# A nanobody against a bacterial DUF523 domain-containing protein

Target, a DUF523 domain-containing protein: MKKFLLSTCLAGENVRYDGGNNKIENAAFQRLVDAGLAVTACPEVDAGLSAPRRPCEIKGEGGGCAVLEGRAEVYGDDGQHLTEPFVKGAHMTLAKARENGCAAALLKHRSPSCGSTLIYDGTFSGVKIIGKGVTAALLAANGIRLFSEETLEEFLKYMEE

Starting nanobody, numbered sequentially like the target: QVQLVESGGGLVQAGGTLKLSCAASGSISSLISMAWYRQAPGKQRELVASIFRGGSTDYADSVKGRFTISKDNAENTLYLRMNSLKPEDTAVYYCKANRFRRGYYYEYWGQGTQVTVSS

Predicted starting complex, target first:
């Protein structure tokens, strides 16, 4: 039985920046979690950020890849510089995935850590751009296949193969 | 490619102190992270401590409060100061560096330095 990495908020834990969660309400998915196949991670909280906390966006071109290369930075909407905990959290999450043999990750979409296809553009205005969050970029660069709650059916099919 | 060379290992009595160094062949200021790992005979290699580009650190529970990781970007050198050494700390210690560039993740390892703690 193959284990997978799961964004902690999708498991129902209150680790979102606003103190909420994004629990997935799907019976097939819940059976995978109940079987002990989910390895949960919240890169931001695991790196020491609180829940609740200020919302964060990546500033600079290139998304999470650029952050990992040192070409872009992560800021809170209050101007707090948060690049370091995001990079640390990404590395901790990769370590969890490797320790548990995870070849896939089900990540919260649009998150500056976990967004697999879209992220916010750094203006705190709701504008989205194509790109990966910091953790998503690191996991993808290490051959981990990315899914989100928006591709849940594709994920469930992957788990049956 | 980054080459890493460890030094500073040796034989020390329990309770003693050692400082390990890891010299890098190039700039370490842009590396995503650096770390010390160790491998005791017959055991899996394990993480000891990590330091990230911005200076934040993480430690294995078994070494918290006794070991300190640090780096010097000007000298391109990673350090591990080891205090209150125990026989259980006996291992080969390896330096690791991680780089992310153009979508690729690179891992570089040193050859290791032996630390032996006698009771």
């Amino acid at each position: 039985m193959k284990k997978f990495l799961l964004s902690t908020c999708l498991a129902g834990e209150n680790v979102r920046y606003d103190g909420g969660n994004n629990k997935i309400e799907n019976a097939a998915f819940q059976r995978l979690v109940d079987a002990g196949l989910a390895v949960t991670a919240c890169p931001e909280v695991d790196a020491g950020l609180s829940a609740p906390r200020r919302p964060c966006e990546i500033k600079g071109e290139g998304g999470g890849c650029a952050v990992l290369e040192g070409r872009a930075e992560v800021y809170g909407d209050d101007g707090q510089h948060l690049t370091e905990p995001f990079v640390k959290g990404a590395h901790m999450t990769l370590a969890k995935a490797r320790e548990n043999g995870c070849a896939a990750a089900l990540l919260k979409h649009r998150s500056p850590s976990c967004g697999s296809t879209l992220i916010y553009d750094g203006t705190f205005s709701g504008v989205k751009i194509i790109g990966k969050g910091v953790t998503a970029a690191l996991l993808a660069a290490n051959g981990i296949r990315l899914f989100s709650e928006e591709t849940l059916e594709e994920f469930l099919k992957y788990m049956e193969e | 490619q980054v080459q890493l060379v460890e030094s500073g290992g040796g034989l020390v009595q329990a309770g003693g102190t050692l400082k390990l160094s890891c010299a890098a062949s190039g700039s370490i200021s842009s590396l995503i992270s650096m770390a010390w790992y160790r491998q005791a005979p017959g055991k899996q290699r394990e993480l000891v401590a990590s330091i990230f580009r911005g200076g934040s650190t993480d430690y294995a529970d078994s070494v918290k409060g006794r070991f300190t990781i640090s780096k010097d970007n000007a000298e391109n050198t990673l350090y591990l100061r080891m205090n209150s050494l125990k026989p259980e700390d006996t291992a080969v210690y390896y330096c690791k560096a991680n780089r992310f560039r153009r979508g690729y993740y690179y891992e570089y390892w040193g050859q290791g330095t032996q630390v032996t703690v006698s009771s």

All structures and effects on binding described here were computed predictions, not measurements.

## The CDR2 turn at target Glu84

The first trial put proline in place of the binder's Gly55, whose backbone hydrogen-bonded to target Glu84. Following the swap, predicted binding was sharply reduced from the starting design, the initial baseline. No reliable pose emerged. Proline has no amide hydrogen to donate and restricts the backbone, either of which could have disturbed the turn.

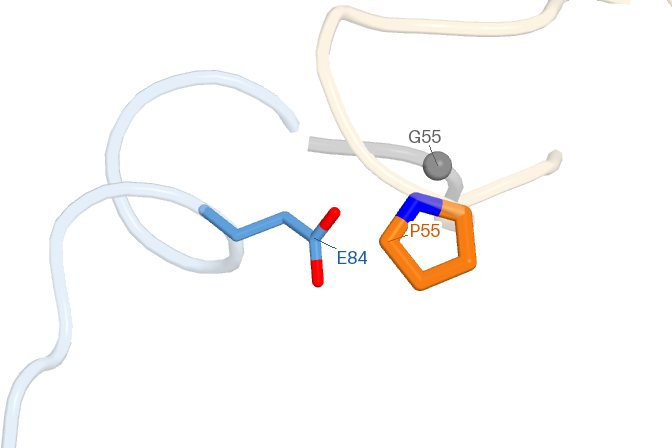
Proline in place of Gly55 near target Glu84, with the old residue gray, the new one orange and target residues blue. These views use one predicted model apiece and draw its polar contacts as dashes; a bond that most other predictions lack is treated as absent in the text.

The next trial put tyrosine in place of the same Gly55. Here too, predicted binding suffered greatly, and the pose was uncertain. Since tyrosine keeps its amide hydrogen, the two results suggested a need for glycine's small size or conformational freedom.

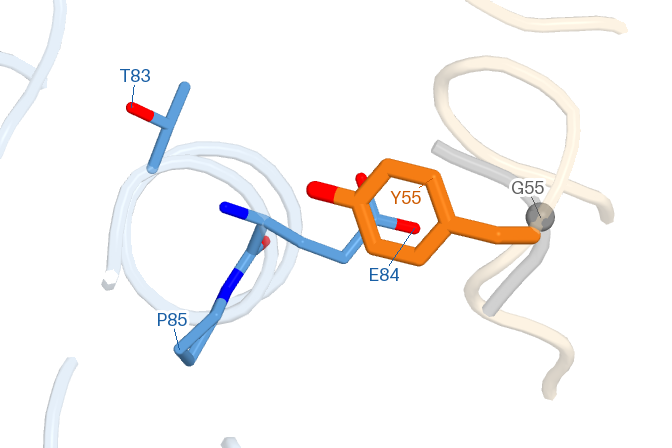
Tyrosine in place of Gly55, overlaid on the baseline pose near target Thr83, Glu84 and Pro85.

Asparagine was tried in place of binder Ser56, which lay against target Glu84 and hydrogen-bonded to it through the backbone. The variant was predicted to associate less readily than the baseline. It had no dependable pose; the larger amide may have fitted poorly beside the glutamate.

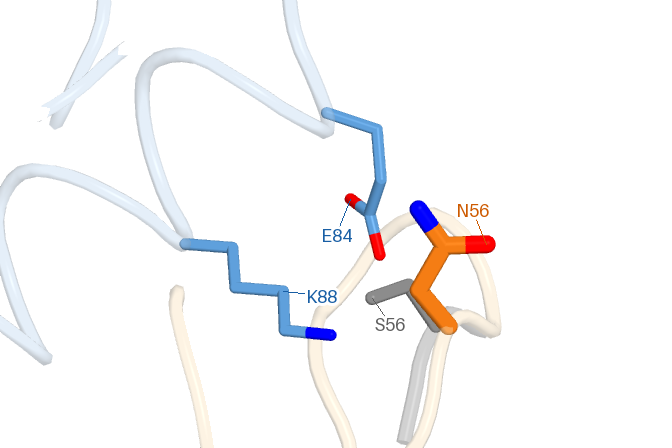
Asparagine in place of Ser56, overlaid on the baseline pose near target Glu84 and Lys88.

## The hydrophobic patch around target Leu68

Leucine was put in place of binder Phe100, which rested on target Cys65, Leu68, Glu69, Leu138 and Ala141. Predicted binding after the swap was much weaker, with no settled pose. Hydrophobicity alone apparently could not replace a broad, flat ring.

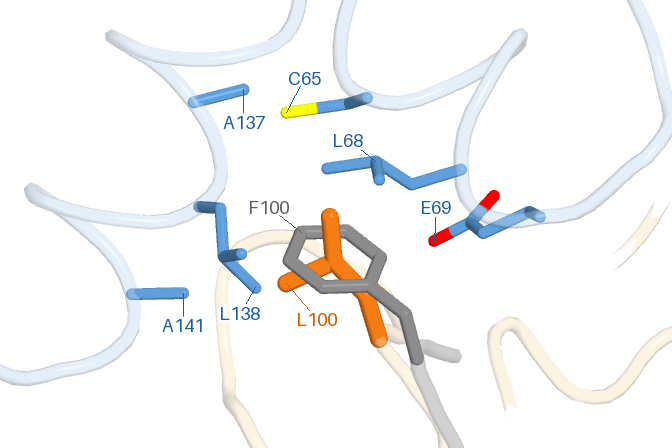
Leucine in place of Phe100 among target Cys65, Leu68, Leu138 and Ala141.

Glycine in place of Phe100 removed that side chain altogether. Modelled engagement of the target waned steeply. The variant could not be placed with confidence, presumably because the nonpolar patch had lost its partner.

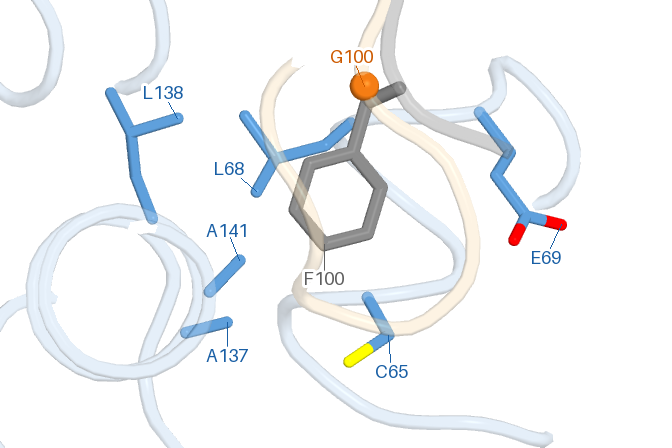
Glycine in place of Phe100, overlaid on the baseline pose near target Leu68 and Leu138.

In CDR1, valine went in place of Ile32, which touched target Leu68. Following this swap, predicted binding was enhanced, and the variant became the baseline. Val32 reached both Leu68 and His91 of the target, although binder Arg53 lost a hydrogen bond to the backbone of target Val67. The shorter branched side chain perhaps let the loop sit more snugly.

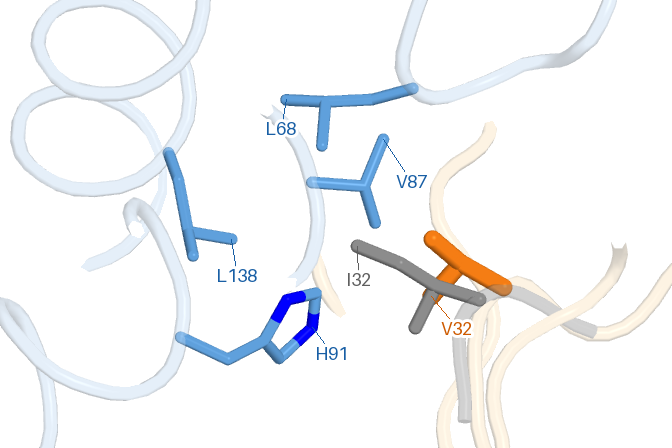
Valine in place of Ile32 near target Leu68 and His91.

Tryptophan was then tried in place of Phe100, which now contacted target Cys65, Leu68, Ala137, Leu138 and Ala141. Predicted binding suffered heavily, and no credible pose was found. With both smaller and larger residues disfavored, the site seemed to select for shape.

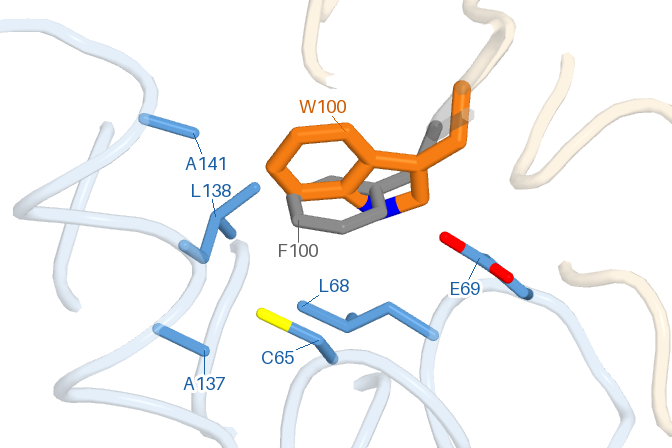
Tryptophan in place of Phe100, overlaid on the baseline pose near target Leu68, Ala137 and Leu138.

## The helix bearing target His91

Lysine was put in place of binder Tyr105, which hydrogen-bonded to target His91 and lay against His91, Leu94, Leu138 and Asn142. The variant was predicted to associate far less readily, and its pose was unresolved. A flexible cation was probably ill suited to the leucines and to nearby target Arg98.

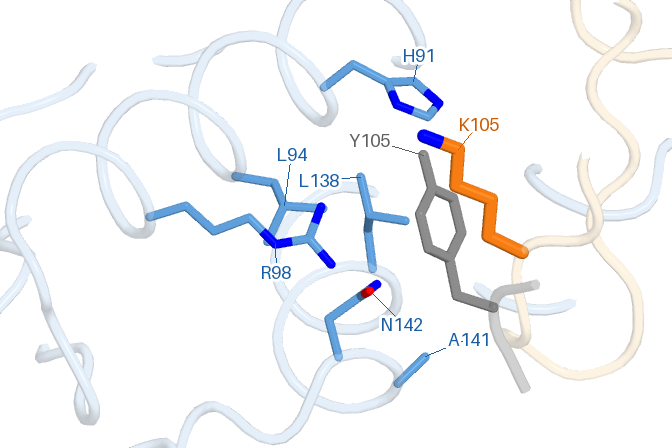
Lysine in place of Tyr105 near target His91, Leu94 and Arg98.

Arginine in place of Tyr105 was tested at the same site. Computed binding afterward was much weaker, again without a trustworthy pose. Though flat and able to donate hydrogen bonds, arginine's charged tip evidently did not substitute for a neutral aromatic ring.

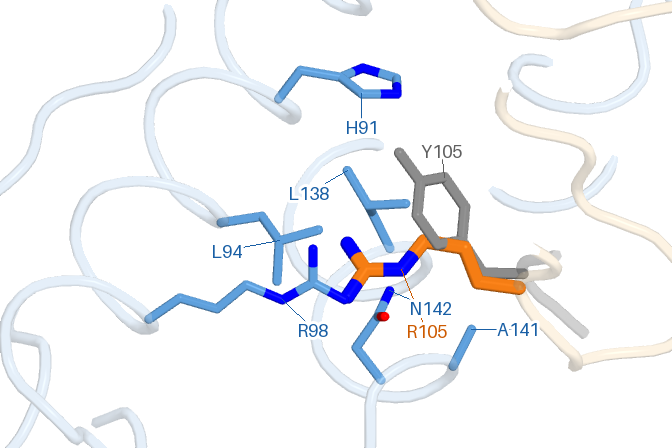
Arginine in place of Tyr105, overlaid on the baseline pose near target His91, Leu94 and Arg98.

Glutamine went in place of binder Ser33, which only grazed target His91. Predicted engagement intensified, and the swap joined Val32 in the baseline. Gln33 settled against His91, and binder Arg53 regained its bond to the target's Val67 backbone. The longer side chain likely bridged a gap that serine had left open.

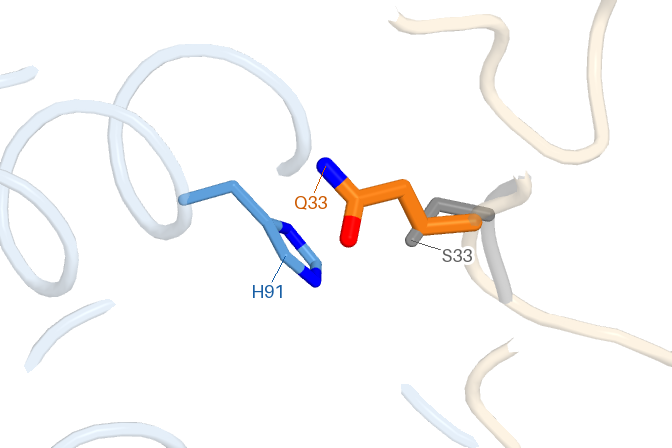
Glutamine in place of Ser33 beside target His91.

## CDR3 at target Glu69 and Arg98

Proline was tried in place of binder Arg102, whose backbone hydrogen-bonded to target Glu69. Following the swap, predicted binding was greatly reduced. Pro102 touched target Cys65 and Glu69 but made no such bond. The binder also lost the hydrogen bonds from Arg53 to target Val67 and from Gly55 to target Glu84, along with Tyr105's packing against target His91. These scattered losses suggested that stiffening one loop had shifted the whole nanobody.

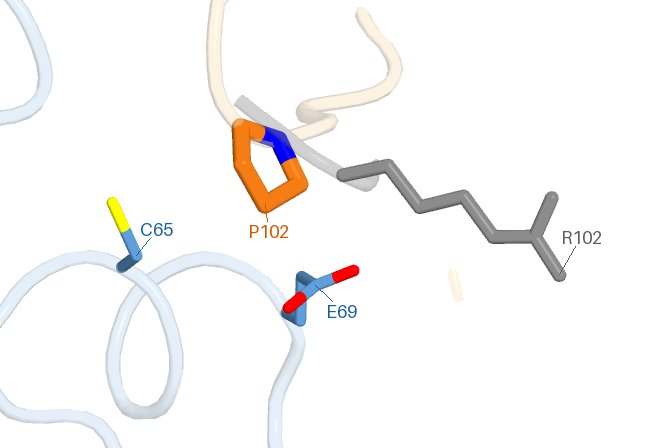
Proline in place of Arg102 beside target Cys65 and Glu69.

Tryptophan was put in place of binder Glu107, which had formed a salt bridge with target Arg98. Predicted binding suffered badly, and no convincing pose remained. Loss of the complementary charge, added bulk or both could have been responsible.

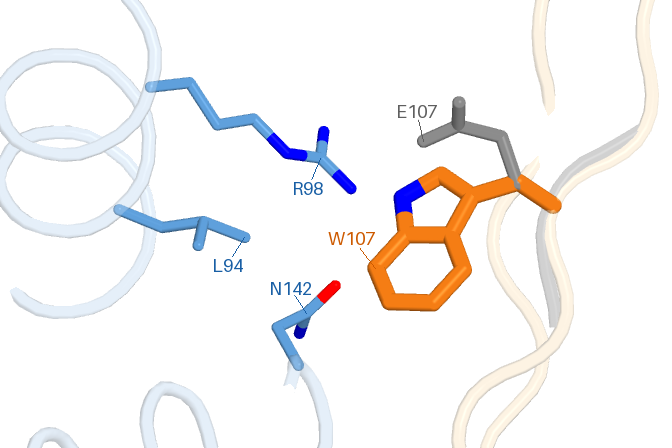
Tryptophan in place of Glu107, overlaid on the baseline pose near target Leu94, Arg98 and Asn142.

## Side chains of CDR2 and the center of CDR3

Leucine went in place of binder Gly54, whose backbone hydrogen-bonded to target Glu84. The variant was predicted to associate more readily and became the baseline. Leu54 kept the bond and added packing against Glu84. Binder Arg53 meanwhile traded its bonds to the backbone of target Val67 and Leu68 for a salt bridge with target Glu73. Either the added surface or the new charge pair may have explained the gain.

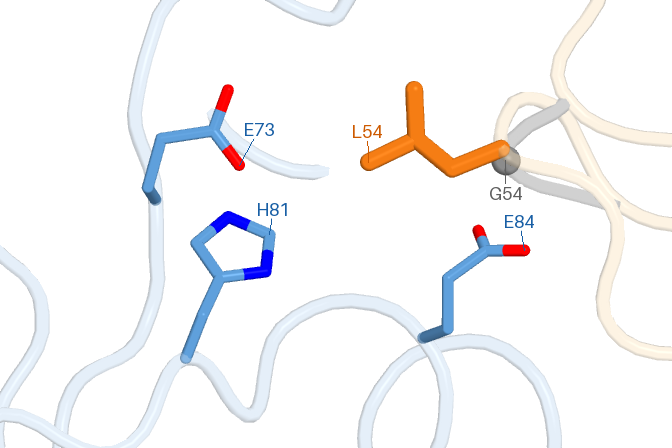
Leucine in place of Gly54 near target Glu73, His81 and Glu84.

Isoleucine was tried in place of binder Phe100, still seated on the patch around target Leu68 and Leu138. Expected binding after the swap was far weaker, with no firm pose. Like leucine, this branched side chain probably could not cover the surface as the phenyl ring did.

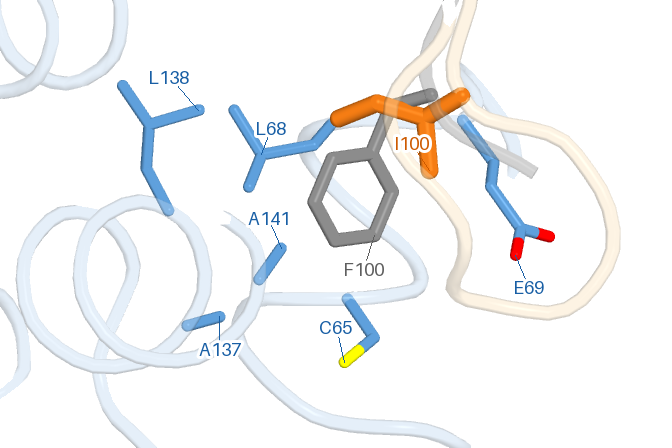
Isoleucine in place of Phe100, overlaid on the baseline pose near target Leu68 and Leu138.

Alanine was put in place of binder Leu54, which both touched and hydrogen-bonded to target Glu84. Modelled engagement waned. Ala54 retained both contacts, but binder Arg53 left target Glu73 for the backbone of target Leu68, and binder Lys96 came close to the like-charged target Arg98. Leucine's bulk thus appeared to act partly by positioning Arg53, since neither glycine nor alanine supported that salt bridge.

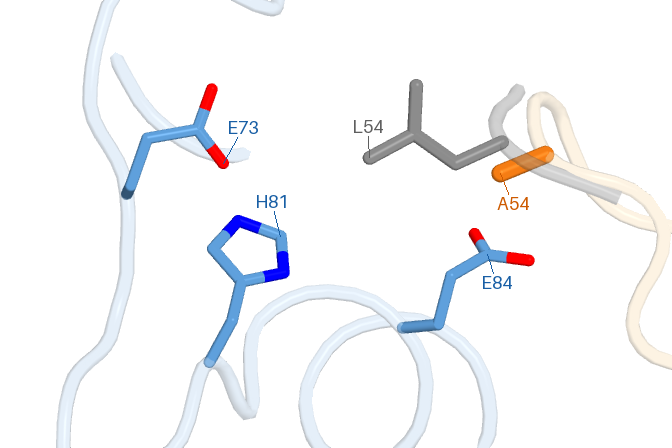
Alanine in place of Leu54 near target Glu73, His81 and Glu84.

Asparagine in place of Ser56 was tested again on this baseline, where the serine lay against target Glu84 and bonded to it through both backbone and side chain. Following the swap, predicted binding was sharply reduced, and the pose was doubtful. The penalty exceeded the earlier one, perhaps because the serine hydroxyl now had a bond to lose.

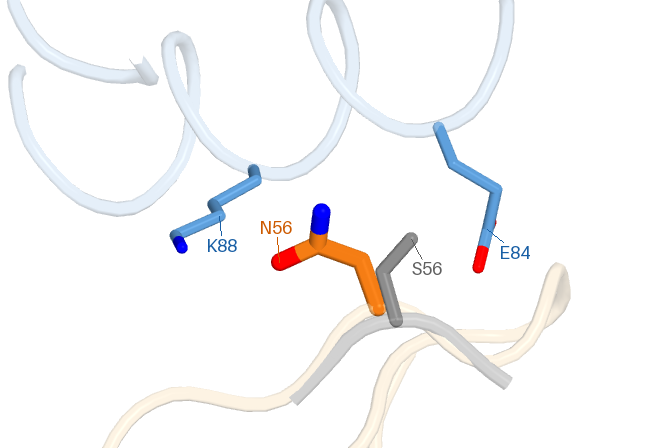
Asparagine in place of Ser56, overlaid on the Leu54 baseline's pose near target Glu84 and Lys88.

Glycine was put in place of binder Asp58, which leaned against target Lys88. Predicted binding suffered severely, with no assured pose. The swap removed a contact and a negative charge near the lysine, and may also have loosened the binder's strand.

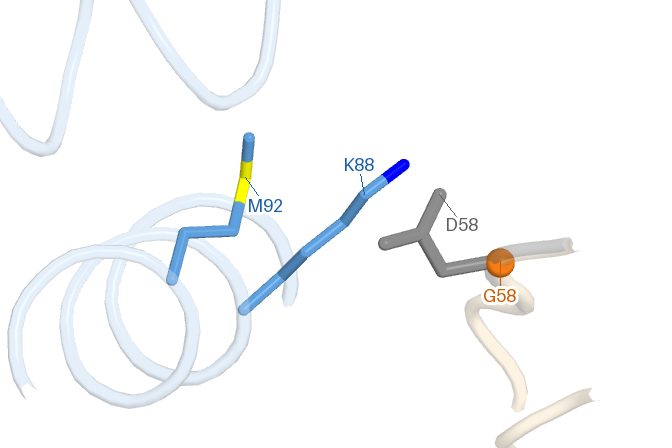
Glycine in place of Asp58, overlaid on the baseline pose near target Lys88 and Met92.

## The interface as a whole

The best design carried valine in place of Ile32, glutamine in place of Ser33 and leucine in place of Gly54. It had a confidently modelled interface and was predicted to bind far better than the starting nanobody.

Final sequence: QVQLVESGGGLVQAGGTLKLSCAASGSISSLVQMAWYRQAPGKQRELVASIFRLGSTDYADSVKGRFTISKDNAENTLYLRMNSLKPEDTAVYYCKANRFRRGYYYEYWGQGTQVTVSS

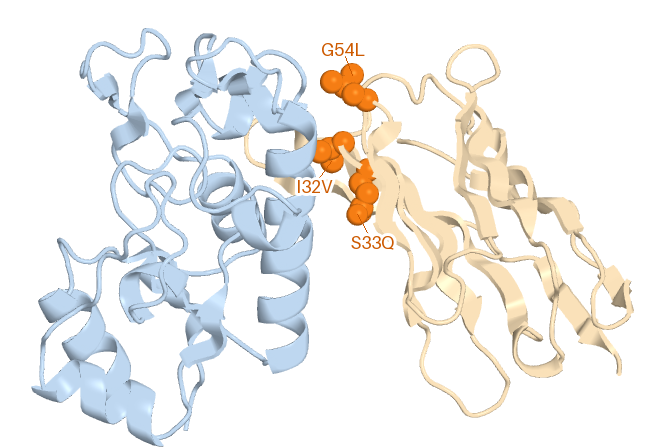
The whole final complex, with the target pale blue, the binder pale orange and the changed side chains as orange spheres.

The predictions favored phenylalanine at binder position 100 on the target's Leu68 and Leu138 patch, over smaller, aliphatic or larger residues. Around target His91, they favored compact valine at binder position 32, glutamine's reach at 33 and tyrosine rather than a cation at 105. Target Glu84 was best met by the backbone of binder positions 54 to 56, with leucine at 54, glycine at 55 and serine at 56, while neighboring Arg53 paired with target Glu73.

They also favored keeping binder Asp58 beside target Lys88, and Glu107 over tryptophan, although its salt bridge was not among the final design's contacts. Proline was disfavored at binder positions 55 and 102, where the backbone itself bonded to the target. The predicted gains came from refitting lightly engaged side chains while leaving the aromatic anchors intact.